# Fitting a minibinder to ATP synthase subunit delta

How do you hold on to a greasy patch of protein with a polar rim? Nonpolar side chains have to fit it closely, and any polar group that gives up water needs a new partner. That is our problem on ATP synthase subunit delta from an unclassified cyanobacterium.

The target sequence: MATTQLEVQKIASRYAKALFDHVLGLDGGSVGETTQNLMAWFGVLAEVLADHPELVAFLNNPTVDGTQKLNMIGDSFKAETVAMLPPFLKLVAENDRLSMLPAIGQQFCALVDEAKRIKDAYVTVPIELTKTLAARFETRLKEAFELSDVRLHVTVDPDVIAGAIVRIGDQLIDGSAAGKLRQISKQVG

Our 64-residue starting binder: MVDSEEERRARRRRIRRAARRRIRFLRQFLRFFRRLLEYGVLSPERYRELARYYQRKIRRLERI

Predicted starting complex, target first:
Amino acid sequence: MATTQLEVQKIASRYAKALFDHVLGLDGGSVGETTQNLMAWFGVLAEVLADHPELVAFLNNPTVDGTQKLNMIGDSFKAETVAMLPPFLKLVAENDRLSMLPAIGQQFCALVDEAKRIKDAYVTVPIELTKTLAARFETRLKEAFELSDVRLHVTVDPDVIAGAIVRIGDQLIDGSAAGKLRQISKQVG
Amino acid sequence: MVDSEEERRARRRRIRRAARRRIRFLRQFLRFFRRLLEYGVLSPERYRELARYYQRKIRRLERI
Repeated sequence: MATTQLEVQKIASRYAKALFDHVLGLDGGSVGETTQNLMAWFGVLAEVLADHPELVAFLNNPTVDGTQKLNMIGDSFKAETVAMLPPFLKLVAENDRLSMLPAIGQQFCALVDEAKRIKDAYVTVPIELTKTLAARFETRLKEAFELSDVRLHVTVDPDVIAGAIVRIGDQLIDGSAAGKLRQISKQVG
Repeated sequence: MVDSEEERRARRRRIRRAARRRIRFLRQFLRFFRRLLEYGVLSPERYRELARYYQRKIRRLERI
């Protein structure tokens, strides 16, 4: 009956990989304009869905099948710069999987980032970073992790007394005063 | 030293291209919201709120 979370991710991954391989081929085997346009479209979709739960409800509504959802979408997304989008949406809808579109988009963008050696870095600091300091953070992260680029996401949290907490990929670097005190406490004990 | 002048100009061009792409896609979503209004998925009040929100966002992006 209900699709499990693991099964959703597996199915979404298959759609994302198929779409990625196809548009990468259209771009000649490396990330080009078509690939970047689709990534950007998925980014706008994610933003819209994060801000407006009634649109998530539309995608998830089990009483409206994929054909009905397609009819409601109509030709809204027929722009020439994203030519693959209408036939892709049709394919997803024909399988009643439009509810998985956010997961598909996330997986697609991850594939693009991997191909470009780009990572998101989430930095928590006690006060707002200047443009100069943010740029130096980016440069150091790129060097340390051998990346071509880094997307820096800064959160200000006054409870971080000194230093910074950085999360990049699967790694967490706690350079805050709280992290250092915990480390010293273990040595004394 | 952070960036060369050519690298800074290239970054600005990338930012402007990204902004124009984003505007195009936000306009596509405005058409989608209009259809959801037509099918009764969005109330007229909710549609007007969404339209105002994204039209304002588009105007900001047009200044980049």

The target offers a hydrophobic surface around W41, V44, V48, F58 and F77, bordered by E47, H52, E54 and loop backbone. The binder meets it with two helices. Each round makes replacements in the baseline, the best design so far. All structures and binding outcomes here are computed estimates, and none has been measured.

## Round 1: L26→A and F32→E

Together, L26→A and F32→E make predicted binding much weaker. In the binder's first helix, L26 rests against target V44, and F32 against target F58, I73 and F77. The variant has no reliable placement. Putting a charge among nonpolar groups is a plausible cause, but alanine also removes bulk, and we cannot separate the two.

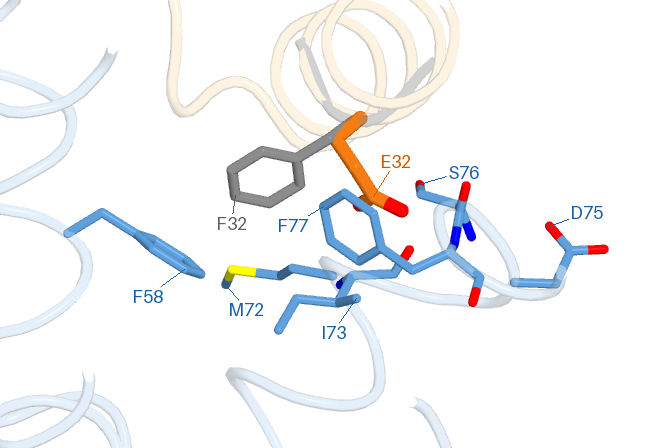
F32→E on the earlier pose near target F58, I73 and F77, with the old side chain gray, the new one orange and target residues blue. Throughout, dashed lines are the polar contacts of just the one model drawn; some don't hold up in repeat predictions, and the text doesn't count them.

## Round 2: F33→Y

For the F33→Y variant, predicted binding deteriorates sharply. Binder F33 lies against target V48 and L55, and with tyrosine the complex becomes uncertain. We have added only a hydroxyl, so I infer that this spot lacks room or a partner for it.

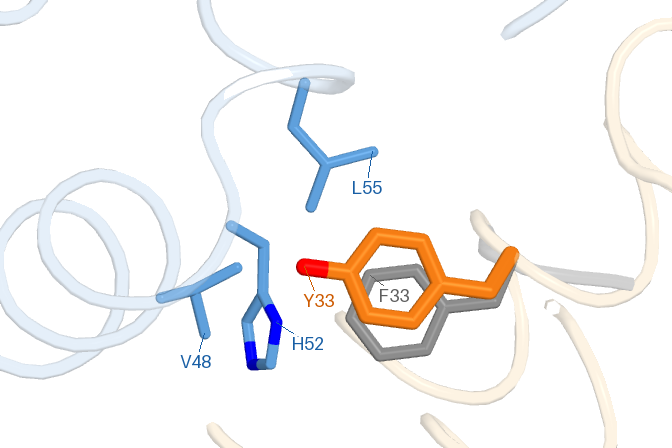
F33→Y on the earlier pose, with target V48, H52 and L55.

## Round 3: F29→Q

The F29→Q variant is predicted to perform far worse than the baseline. Binder F29 sits at the heart of the patch, touching target W41, V44, L45, V48 and F77. Glutamine yields no dependable structure, probably because a polar amide substitutes poorly for a broad nonpolar ring.

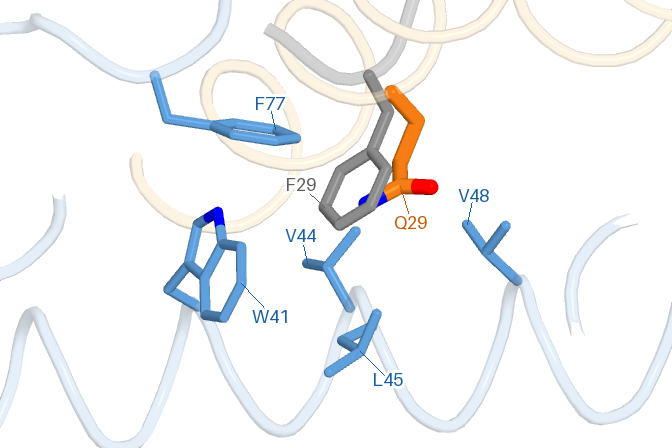
F29→Q on the earlier pose, with target W41, V44, L45, V48 and F77.

## Round 4: R22→N and R35→T

The computed effect of R22→N with R35→T is strongly unfavorable. Binder R22 forms a salt bridge with target E47, while binder R35 hydrogen-bonds to the backbone of target N71, M72 and I73. Both replacements give up reach and charge. The pose becomes doubtful, and either could be responsible.

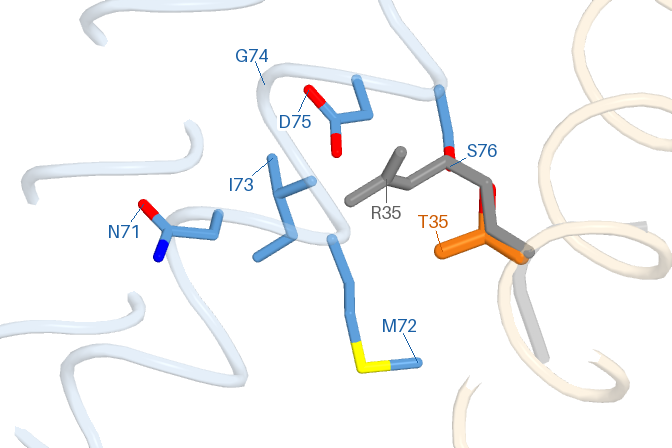
R35→T beside the target stretch from N71 to S76.

## Round 5: F29→R and Y53→V

F29→R with Y53→V makes modelled binding much weaker, leaving no trustworthy pose. Binder Y53, in the second helix, only grazes target D51 and H52. That makes me suspect the charge replacing the central F29 ring, although this pair cannot prove it.

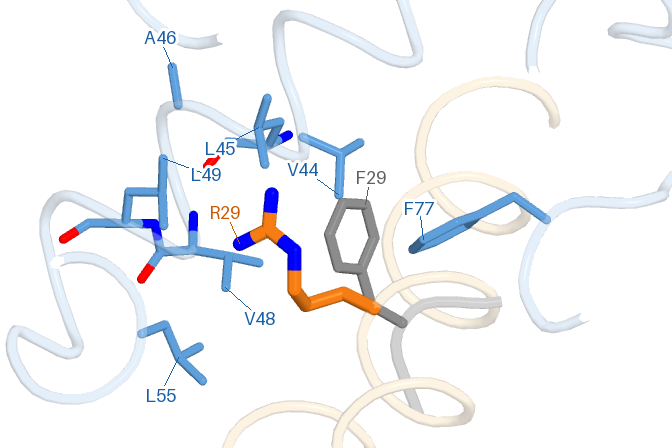
F29→R on the earlier pose, with target V44, L45, V48, L55 and F77.

## Round 6: R21→M

For R21→M, predicted binding deteriorates. Binder R21 leans on target N37 and A40, whereas methionine keeps only N37. Farther along, binder F32 gains contact with target M72 and S76, and binder R35 with target D75, but R35 loses its hydrogen bonds to the target backbone. The cost may be partly local and partly this rearrangement.

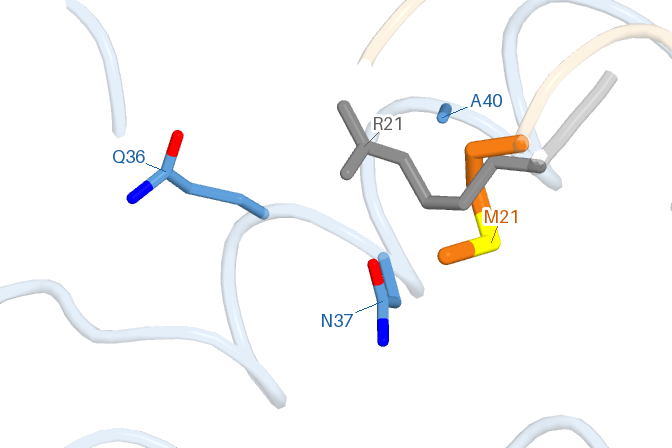
R21→M with target Q36, N37 and A40.

## Round 7: E45→R

The E45→R variant is expected to perform far worse than the baseline, and it cannot be placed with confidence. Yet binder E45, in the second helix, has no steady contact with the target. The contacts do not explain this result.

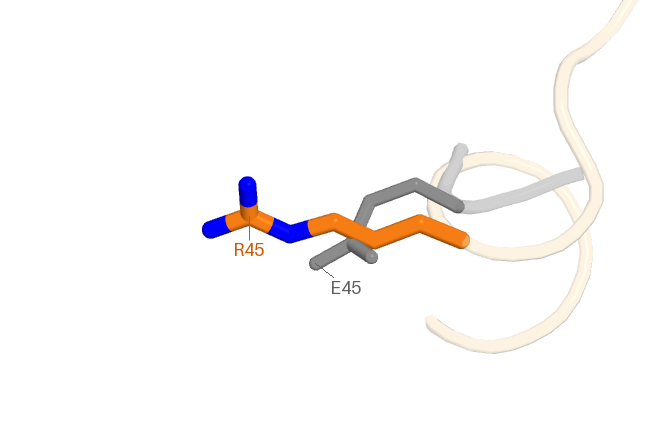
E45→R on the earlier pose, with no target residue close enough to draw.

## Round 8: F29→Y and R35→K

The predicted effect of F29→Y with R35→K is strongly unfavorable. Both look conservative, but tyrosine brings a hydroxyl toward the target's hydrophobic center, and lysine lacks the forked arginine tip that can bridge several backbone carbonyls. With no settled pose, we cannot divide the blame.

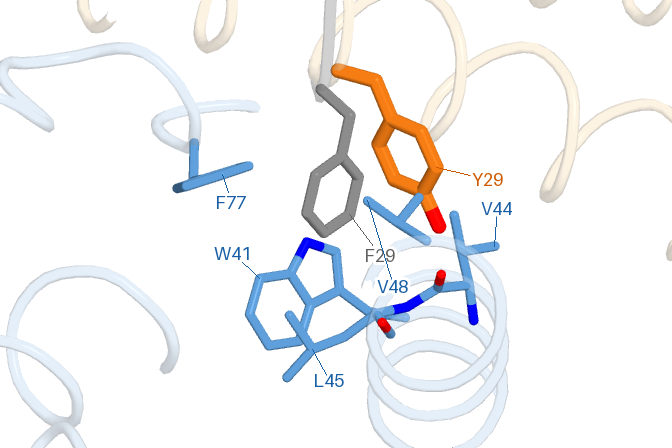
F29→Y on the earlier pose, with target W41, V44, L45, V48 and F77.

## Round 9: F32→L and Y39→S

F32→L with Y39→S makes predicted binding stronger. Binder L32 gives up target F58 but keeps I73, F77 and the backbone hydrogen bond to S76. Binder S39 still touches target M72, as tyrosine did. Meanwhile, binder R35 lets go of target I73 and G74.

So the design improves while shedding contacts. Smaller side chains may fit this edge more comfortably, though neither earns the credit alone. Both enter the baseline.

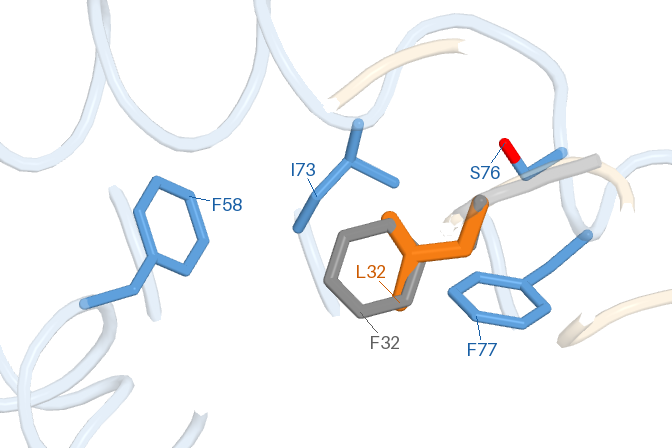
F32→L with target F58, I73, S76 and F77.

## Round 10: Q28→L and Y54→Q

For Q28→L with Y54→Q, computed binding deteriorates sharply, and the pose is uncertain. Binder Q28 now hydrogen-bonds to target W41 and touches F77, and leucine cannot make that bond. Binder Y54 covers target V48 and H52 and hydrogen-bonds to the histidine, a double role glutamine may not fill. Either loss could matter.

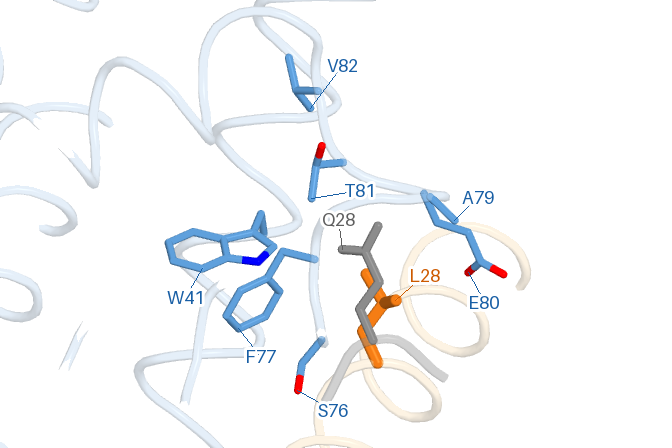
Q28→L with target W41, S76, F77 and V82.

## Round 11: R35→N

The R35→N variant is predicted to perform better than the baseline. Binder R35 is by now bonded to the backbone of target N71. Asparagine instead hydrogen-bonds to target S76 and the I73 backbone, and neighboring binder L36 gains target M72. A compact amide, able to donate and accept hydrogen bonds, seems to suit this edge. We carry it forward.

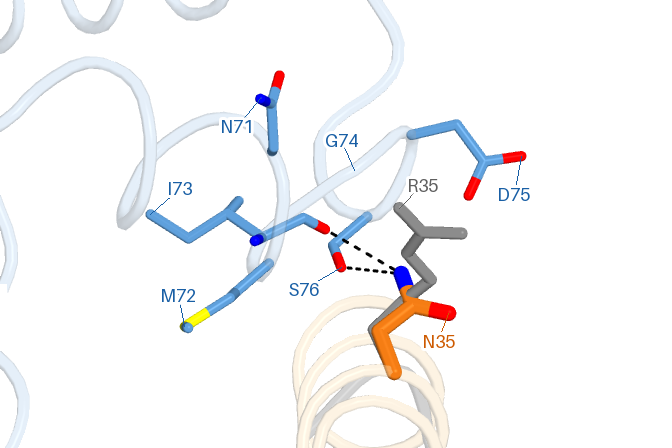
R35→N beside target N71, M72, I73 and S76.

## Round 12: R24→S

The modelled effect of R24→S is favorable. Binder R24 only brushes target N37 and T81, and serine makes no steady contact. Perhaps it helps to remove a long, charged side chain with little to do, but the contacts offer no clear reason. S24 joins the baseline.

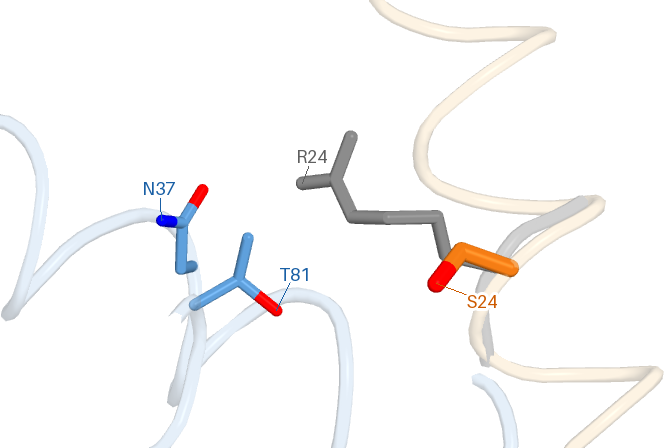
R24→S with target N37 and T81.

## Round 13: D3→S

D3→S makes predicted binding essentially no different. Near the start of the binder's first helix, neither side chain steadily touches the target. The baseline keeps aspartate.

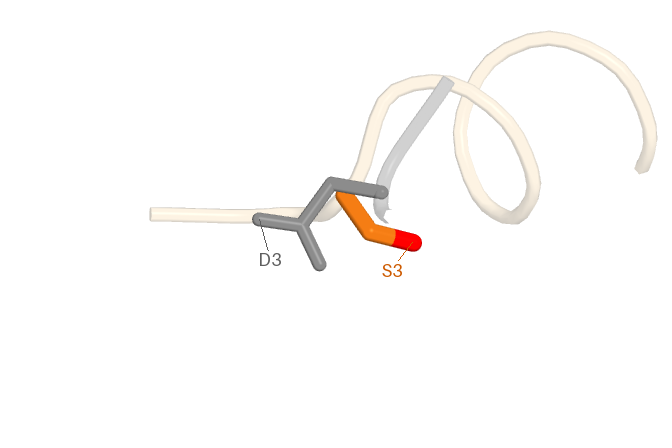
D3→S with the old binder laid onto the new pose and no target residue close enough to draw.

## Round 14: R14→N and L50→M

With R14→N and L50→M, predicted binding stays about the same. Binder position 14 makes no steady contact either way. Binder M50 keeps leucine's contact with target H52 and adds L55, while binder Y54 gains a hydrogen bond to target D51. The extra contacts bring no clear benefit, so the baseline stands.

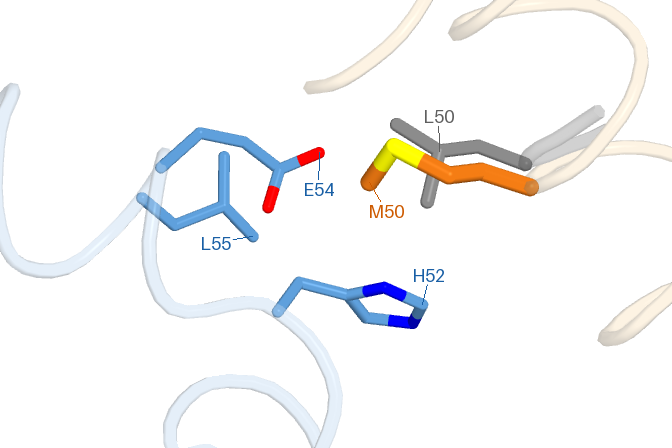
L50→M with target H52, E54 and L55.

## Round 15: R46→M and K57→P

The variant with R46→M and K57→P is predicted to perform on par with the baseline. Binder R46 hydrogen-bonds to target H52 and forms a salt bridge with target E54, whereas methionine merely touches E54. Proline drops binder K57's salt bridge to target E47. These rim pairs may be worth little because water competes for them. Neither replacement is kept.

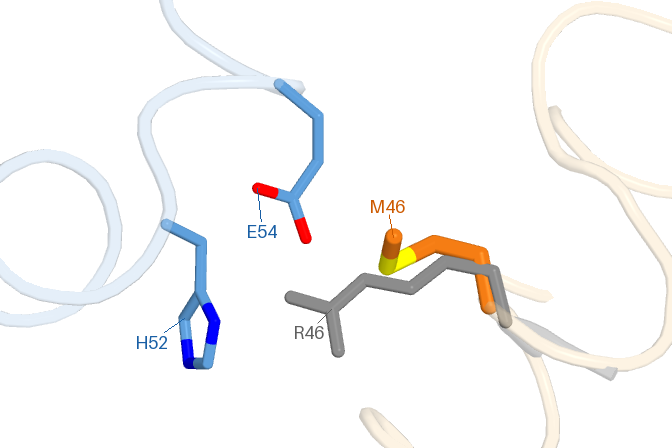
R46→M with target H52 and E54.

## Round 16: L50→M

On its own, L50→M has a neutral computed effect. The flexible methionine again reaches target L55 as well as H52, but either nonpolar side chain seems adequate. Leucine stays.

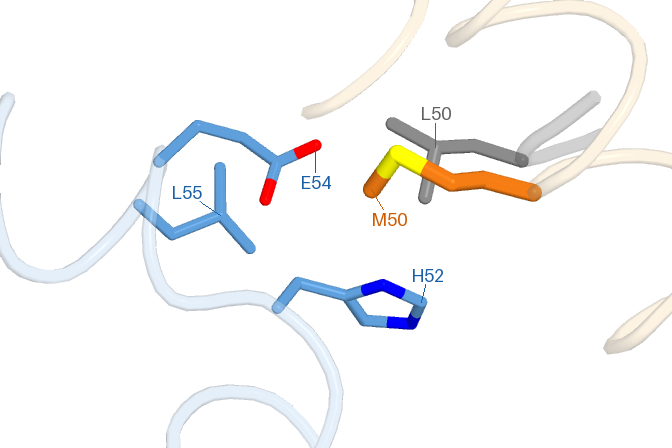
L50→M alone, with target H52, E54 and L55.

## Round 17: R14→N

R14→N alone makes modelled binding much the same, consistent with a binder position that never steadily touches the target. Round 14 therefore does not appear to hide opposing effects. Arginine stays.

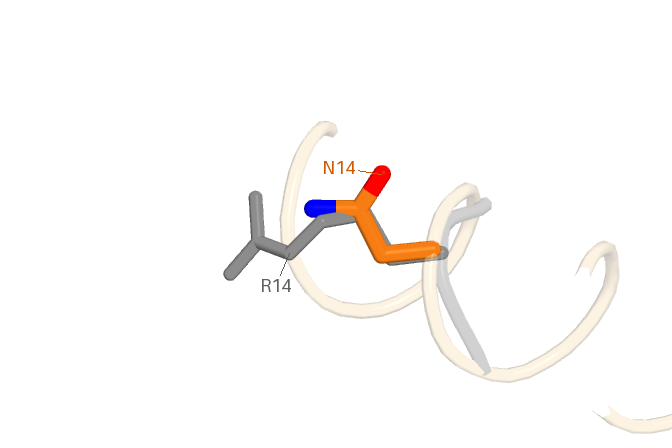
R14→N, with no target residue close enough to draw.

## Round 18: F29→H and L36→Q

For F29→H with L36→Q, predicted binding deteriorates severely, and no reliable complex emerges. Histidine puts a smaller, polar ring at the central position, while glutamine replaces a binder leucine lying against target F58 and M72. Both plausibly weaken hydrophobic packing, so we keep the baseline.

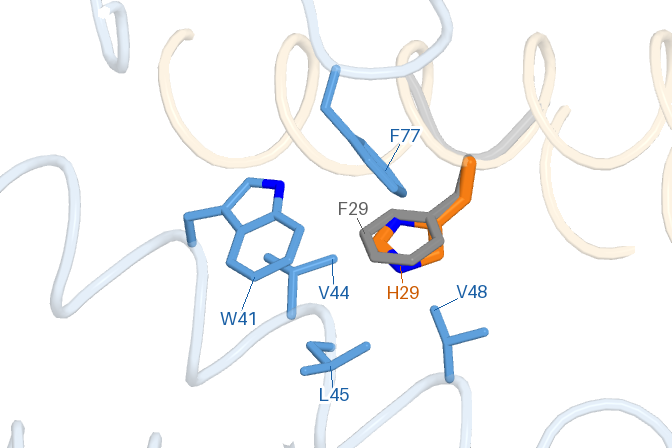
F29→H on the earlier pose, with target W41, V44, L45, V48 and F77.

## The design with R24→S, F32→L, R35→N and Y39→S

The best design overall comes from round 12. It is predicted to bind far better than the start, with a confidently modelled interface.

Its sequence: MVDSEEERRARRRRIRRAARRRISFLRQFLRLFRNLLESGVLSPERYRELARYYQRKIRRLERI

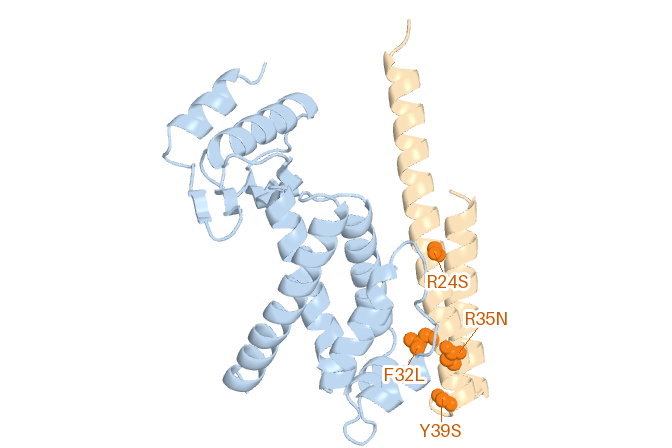
The final complex, with the target pale blue, the binder pale orange and side chains that differ from the start as orange spheres.

So what does this target want? The predictions favor a nonpolar core from the binder's first helix: F25, F29, L32, F33 and L36. Keep phenylalanine at 29 and 33, and avoid polar substitutes. Every variant at 29 fares badly, though only glutamine is tested alone, and at 33 even a hydroxyl is costly.

Around that core, the predictions favor smaller binder side chains in places: asparagine at 35 to bond with target I73 and S76, serine at 24, and leucine at 32 together with serine at 39. They also favor retaining binder R21 and avoiding arginine at binder position 45. Binder R22, Q28 and Y54 have polar partners and are prudent to keep, although each is changed only in a pair. The salt bridges from binder R46 and K57 look dispensable, and extra reach at 50 brings no predicted gain.